Scientist: The target is Cas2, a CRISPR-associated protein from Gammaproteobacteria, and the binder is a nanobody.

Target sequence: MATYLVMYDLVKHKDYNRLIEQIKTYPKWARPLESVWIIVCDQSSAEVRDHLMKFIDADDKLLVVKSGNYGAWKGITTTVSDWMKNNL

Starting nanobody: QVQLQESGGGLVQAGGSLRLSCAASRSSTSGFDLNWYRQPPGMQRELVATITSDGSTNYADSVKGRFTISRDRARNTVYLQMNSLKPEDTGVYYCNAERLSDDGLVKESYWGQGTQVTVSS

The two are predicted to dock like this:
């Protein structure tokens, strides 16, 4: 199991529910920011990218980065904060 | 952190019955959906039964009418009663606990190690 940050910019006004539904299929996740998710899975960053890029348009941006095991944040709900403390 | 331990598997003749148990420890599962999955030999893991945190149940078509999922909240345990067993029910059975937070911003998922069920013809 590894922890990844999944970050995106969707360039056009479109229904991005397709991407969100696919992110929610991972075993564990949290959504600390509108366009930032954190997931835990057995796949590599490239495998996660290859999966999720099928659900965005050619001019959209997607970035998958492995967690460095700690972070700092402000303005995040207690629920998401507690999850990040245990899973980053 | 929830820990799950399955038990009750074994060898049984076709037409027989087994009851699987999944004991949870370290934390309550009261807010979790509890699931039984199975992995037949050489096949992918498949969902068998669900009991939601509010008590609703759902079953795979292949086991409906034969299997019953239940939970004992006081013992922090989920059960799978398996009746009228068939050879195709053979596989490793896994307990799973999943919770989506009330605000929909977090998903937790925990798995047991599995228990073998073998149904002989």
């Amino acid at each position: 199991m590894a922890t990844y940050l999944v970050m995106y910019d969707l360039v056009k006004h479109k229904d991005y529910n397709r991407l969100i539904e696919q992110i929610k299929t991972y075993p564990k996740w949290a959504r600390p920011l509108e366009s930032v998710w954190i997931i835990v899975c057995d796949q590599s960053s490239a495998e996660v990218r290859d999966h999720l890029m099928k659900f965005i348009d050619a001019d959209d941006k997607l970035l998958v980065v492995k967690s460095g095991n700690y972070g700092a944040w402000k303005g995040i709900t207690t629920t998401v904060s507690d999850w990040m403390k245990n899973n980053l | 952190q929830v820990q799950l331990q399955e038990s009750g598997g074994g060898l049984v003749q076709a037409g027989g019955s087994l009851r699987l148990s999944c004991a949870a420890s370290r934390s309550s599962t009261s807010g979790f959906d509890l699931n039984w999955y199975r992995q037949p030999p050489g096949m992918q893991r498949e969902l068998v039964a669900t009991i939601t945190s509010d008590g609703s149940t759902n079953y795979a078509d292949s086991v409906k009418g034969r299997f019953t999922i239940s939970r004992d909240r006081a013992r922090n345990t989920v059960y799978l009663q398996m009746n009228s067993l068939k050879p195709e029910d053979t596989g490793v059975y896994y307990c799973n606990a999943e919770r989506l937070s009330d605000d929909g911003l977090v998903k937790e998922s925990y798995w047991g190690q599995g228990t073998q069920v073998t149904v002989s013809s």

Where do they meet, numbering sequentially along each chain?

Colleague: The nanobody's CDR3 loop lies along the target's Pro27 to Arg31 stretch, which includes a short strand, and beside helical Thr79, Val80 and Trp83. All structures and binding verdicts here are computed, not measured. Each variant is compared with its parent, the best design so far.

Scientist: What does Glu108→Pro do in the binder's CDR3?

Colleague: It underperforms in silico. Glu108 only grazes the target's Pro27, Lys28 and Trp83, yet with proline no reliable complex emerges. Proline may constrain the backbone unfavorably.

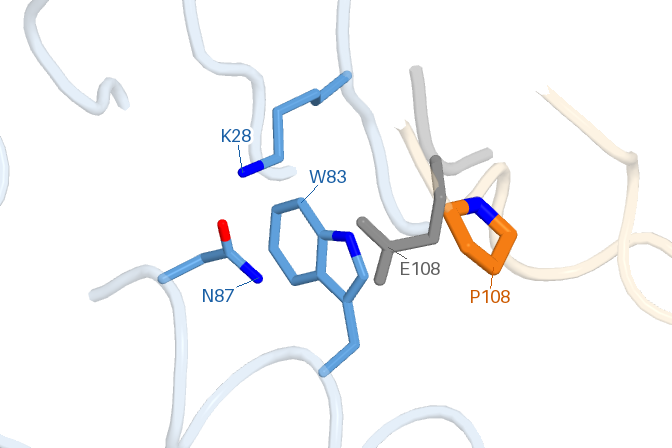
Glu108→Pro near the target's Lys28, Trp83 and Asn87, with the old side chain gray, the new one orange and target residues blue. Only one of the repeated predictions is pictured each time, with dashes for its possible hydrogen bonds; the text counts only contacts that most of the models share.

Scientist: And Ser101→Asp, in the same loop?

Colleague: Predicted binding is weaker. Serine just brushes the target's Thr79, and adding a negative charge leaves the docking uncertain. So slight a contact doesn't explain the loss.

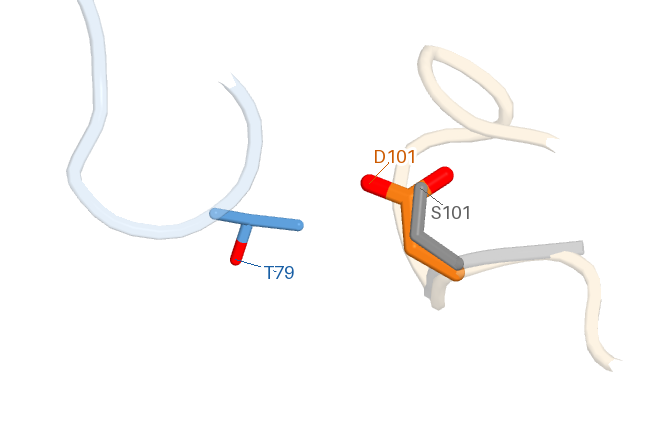
Ser101→Asp beside the target's Thr79.

Scientist: What about Leu105→Phe with Glu108→Gln?

Colleague: The pair underperforms in silico. Leu105 makes a backbone hydrogen bond with the target's Arg31 and rests against Arg31 and Val80, while Glu108 is peripheral. The variant has no dependable placement, and either replacement could be responsible.

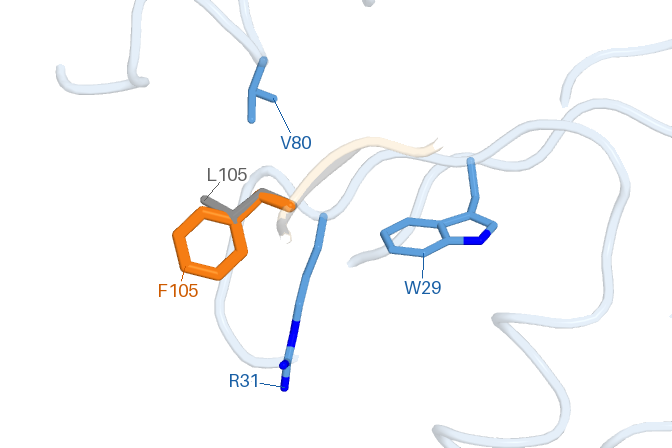
Leu105→Phe with the target's Trp29, Arg31 and Val80.

Scientist: How do Leu100→Phe and Ser109→Asp fare together?

Colleague: They give weaker predicted binding. In the parent, Leu100 leans on the target's Trp29 and Ser109 on its Pro27. Added bulk or charge might disturb those nonpolar contacts, but the new arrangement is too uncertain to tell.

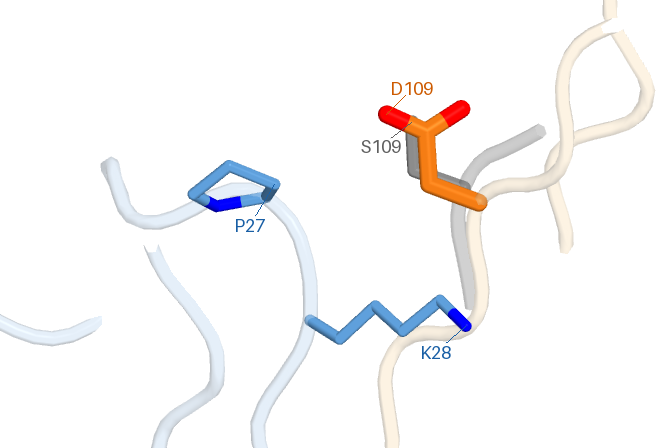
Ser109→Asp near the target's Pro27 and Lys28.

Scientist: What happens with Lys107→Met?

Colleague: Methionine underperforms in silico. Lys107 hydrogen-bonds to the backbone of the target's Tyr26, pairs backbones with Trp29 and also lies against that residue. Methionine lacks the amino group while keeping much of the bulk, which may be why no convincing complex forms.

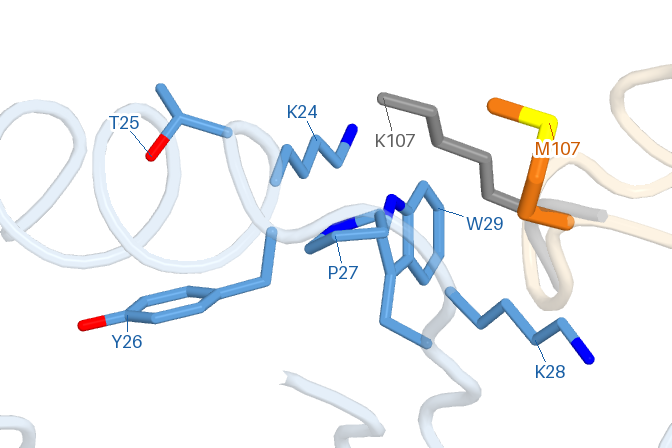
Lys107→Met beside the target's Lys24 to Trp29 stretch.

Scientist: And Leu100→Asp combined with Ser101→Thr?

Colleague: Binding is predicted to be weaker. The parent's leucine touches the target's Trp29 and its serine skims Thr79, whereas the variant cannot be placed reliably. Aspartate is a poor partner for an aromatic face, though threonine's share is unknown.

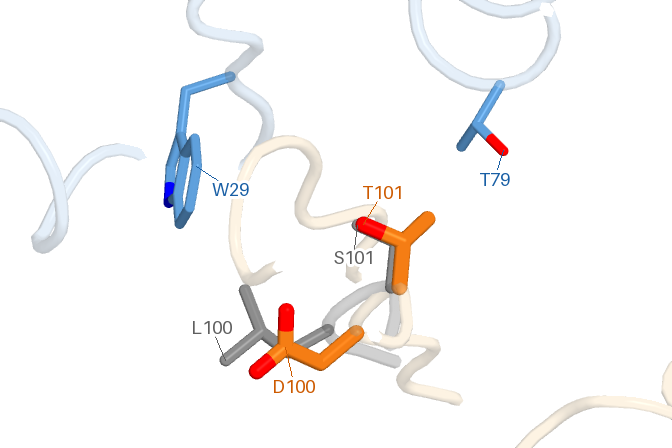
Leu100→Asp and Ser101→Thr with the target's Trp29 and Thr79.

Scientist: What comes of Asp103→Thr?

Colleague: In silico, it underperforms the parent. Asp103 hardly reaches the target's Thr77 and Thr79, yet its replacement leaves the binding mode unresolved. The contacts offer no clear reason.

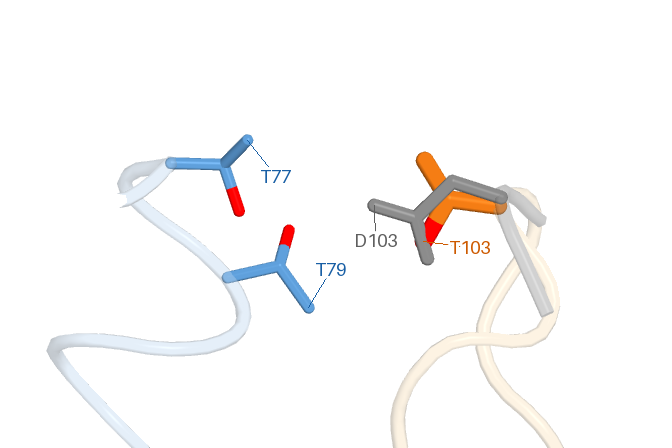
Asp103→Thr near the target's Thr77 and Thr79.

Scientist: How about Leu100→Pro?

Colleague: Predicted binding weakens, and no trustworthy complex results. Proline has less reach toward the target's Trp29 than leucine and restricts the backbone, so both packing and loop shape could suffer.

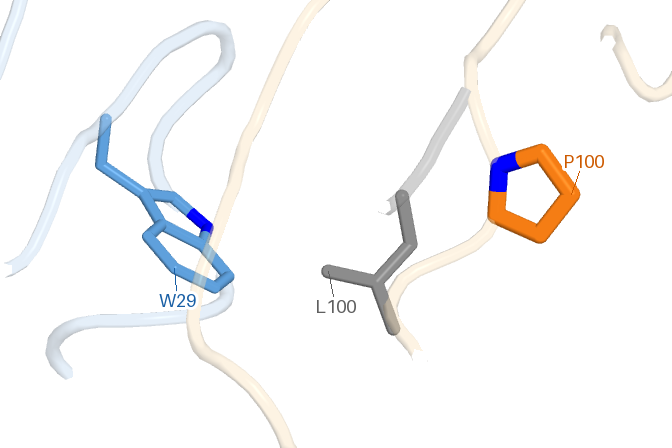
Leu100→Pro laid onto the parent's pose, beside the target's Trp29.

Scientist: What about Gly104→Phe plus Lys107→Ile?

Colleague: This variant underperforms in silico. Gly104 has only marginal contact with the target's Trp29, while isoleucine cannot reproduce Lys107's side-chain bond to Tyr26. With the docking uncertain, the two effects can't be separated.

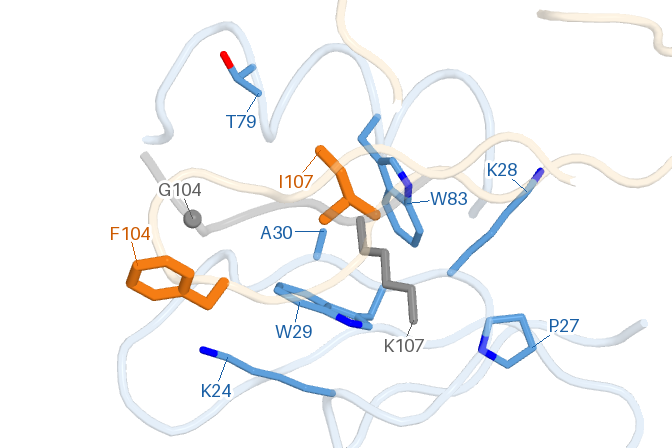
Gly104→Phe and Lys107→Ile laid onto the parent's pose, with target residues including Trp29, Thr79 and Trp83.

Scientist: And Leu105→Val?

Colleague: Its predicted binding is weaker. Leucine's contacts with the target's Arg31 and Val80 give way to an ill-defined complex. Valine branches right next to the backbone, which might interfere with the main-chain bond to Arg31.

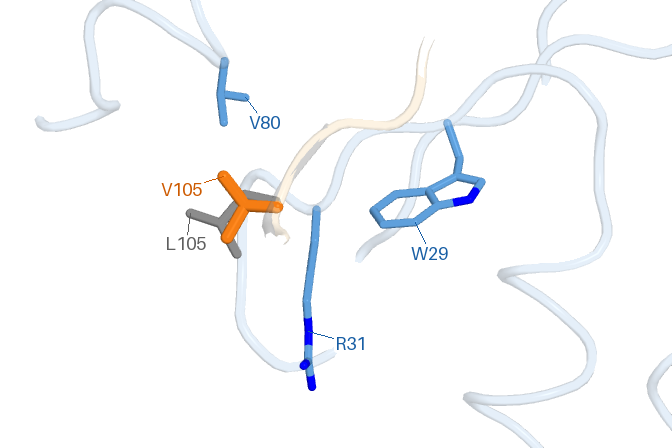
Leu105→Val with the target's Trp29, Arg31 and Val80.

Scientist: What do Lys107→Gly and Tyr110→Phe do together?

Colleague: They outperform the parent by a wide margin in silico. Gly107 gives up the Tyr26 bond and side-chain packing but keeps the backbone bond with the target's Trp29. Tyr110 grazed the target's Lys28, and Phe110 has no consistent contact.

The nanobody also repositions. Its Ser109 gains hydrogen bonds to the backbones of the target's Lys24 and Pro27, and its framework Gln44 meets the target's Phe55. Removing lysine's bulk may let the chains settle closer, although neither replacement is tested alone. Both enter the new parent.

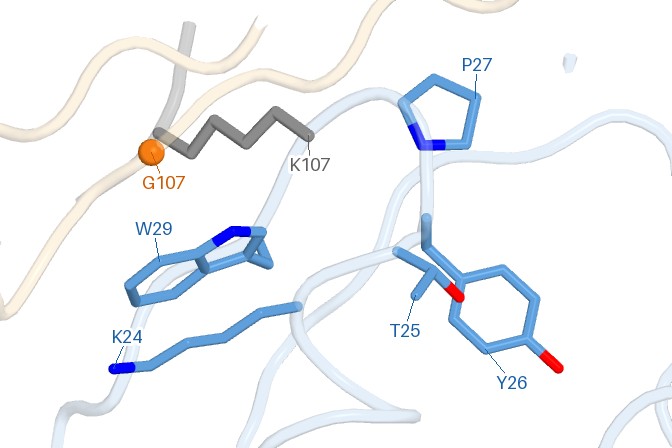
Lys107→Gly beside the target's Lys24 to Pro27 stretch and Trp29.

Scientist: On that parent, what does Gly104→Arg do?

Colleague: Predicted binding is stronger, so arginine is carried forward. Like glycine, it scarcely contacts the target's Trp29, but the binder's framework Leu47 now rests against the target's Glu21. The benefit may be indirect, since the local contacts don't account for it.

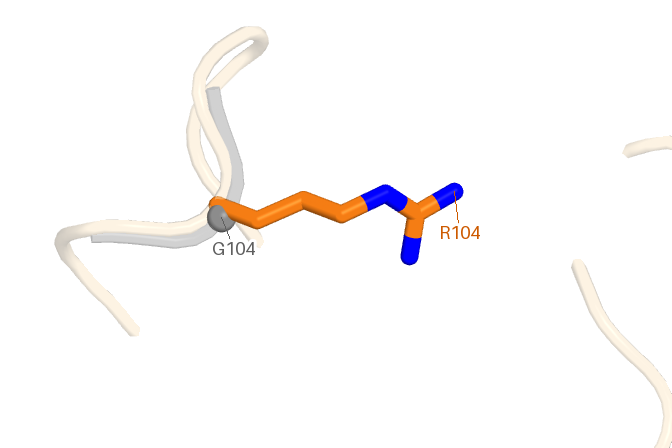
Gly104→Arg, with no target residue close enough to be drawn.

Scientist: What about Glu98→Leu, at the base of CDR3?

Colleague: It outperforms the parent in silico and is kept. Glutamate's hydrogen bond to the target's Trp29 becomes nonpolar packing, and the binder's framework Tyr37 gains a hydrogen bond to the backbone of the target's Glu21. Leucine plausibly suits the indole ring while avoiding the cost of burying a charge.

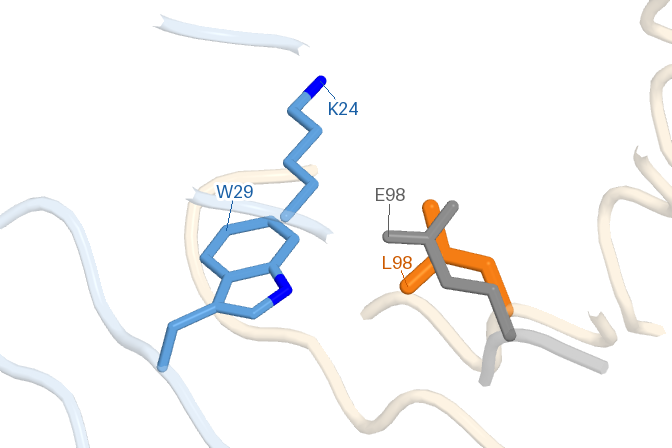
Glu98→Leu with the target's Lys24 and Trp29.

Scientist: How does Ser109→Tyr fare?

Colleague: Predicted binding is much weaker, so serine stays. Tyrosine keeps the bonds to the target's Lys24 and Pro27 and adds packing on Thr25. However, the binder's Tyr37 loses the target's Glu21 and Thr25, and its Gln44 loses Lys54. The large ring seems to gain a local contact by displacing the framework.

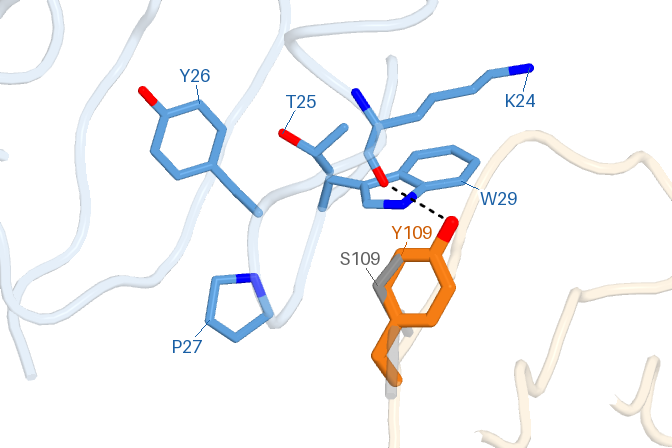
Ser109→Tyr beside the target's Lys24 to Pro27 stretch and Trp29.

Scientist: And Leu105→Asn?

Colleague: Predicted binding is essentially unchanged, and the parent keeps leucine. Asparagine preserves the backbone bond with the target's Arg31 but loses the packing on Arg31 and Val80. In this parent, that packing appears dispensable.

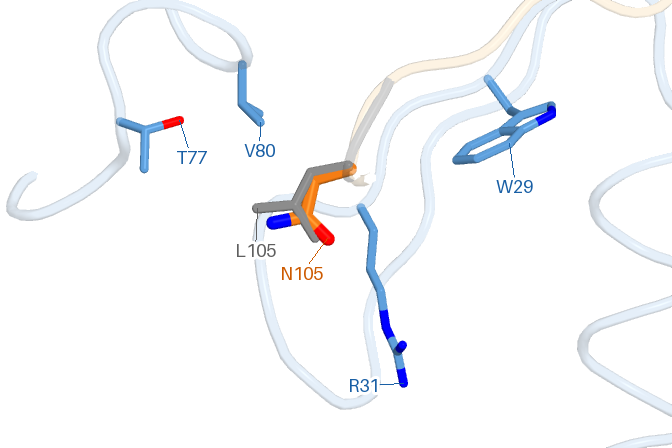
Leu105→Asn with the target's Trp29, Arg31, Thr77 and Val80.

Scientist: What happens with Leu100→Val and Gly107→Glu?

Colleague: The pair underperforms badly in silico. Both parent residues engage the target's Trp29, Leu100 by packing and Gly107 through its backbone, and the variant has no credible docking. Shorter reach at 100 or restored bulk at 107 could be responsible.

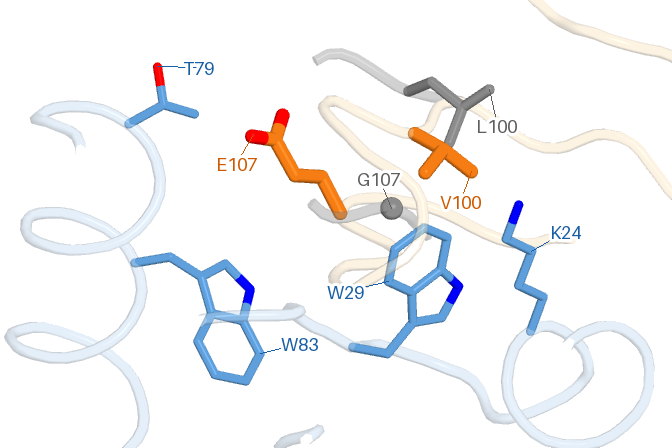
Leu100→Val and Gly107→Glu laid onto the parent's pose, with the target's Lys24, Trp29, Thr79 and Trp83.

Scientist: Which design is best overall?

Colleague: The one carrying Glu98→Leu, Gly104→Arg, Lys107→Gly and Tyr110→Phe. Its predicted binding is much stronger than the starting nanobody's, and its interface is confidently modelled.

Final sequence: QVQLQESGGGLVQAGGSLRLSCAASRSSTSGFDLNWYRQPPGMQRELVATITSDGSTNYADSVKGRFTISRDRARNTVYLQMNSLKPEDTGVYYCNALRLSDDRLVGESFWGQGTQVTVSS

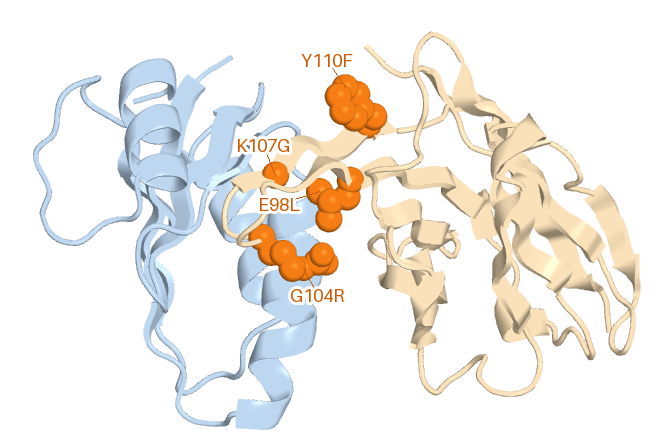
The final complex, with the target pale blue, the binder pale orange and side chains that differ from the start as orange spheres.

Scientist: So what does this target want from a binder?

Colleague: The predictions favor nonpolar side chains against its Trp29, supplied by Leu98 and Leu100, and a CDR3 backbone that pairs with its Arg31, Trp29 and Pro27 through binder positions 105, 107 and 109. Small residues seem to suit 107 and 109, here glycine and serine, while 105 accepts leucine or asparagine. Arginine is favored at 104 for unclear reasons. Val106, never varied, sits against the target's Ala30, Thr79, Val80 and Trp83.

The framework contributes too: Tyr37, Arg45, Leu47 and Trp111 engage the target's helix from Glu21 to Thr25, and Gln44 meets its Lys54 and Phe55.

The predictions disfavor proline at 100 or 108, aspartate at 101, threonine at 103, valine at 105 and methionine at 107. They also argue against a bulky ring at 109, where extra local contact comes at the framework's expense.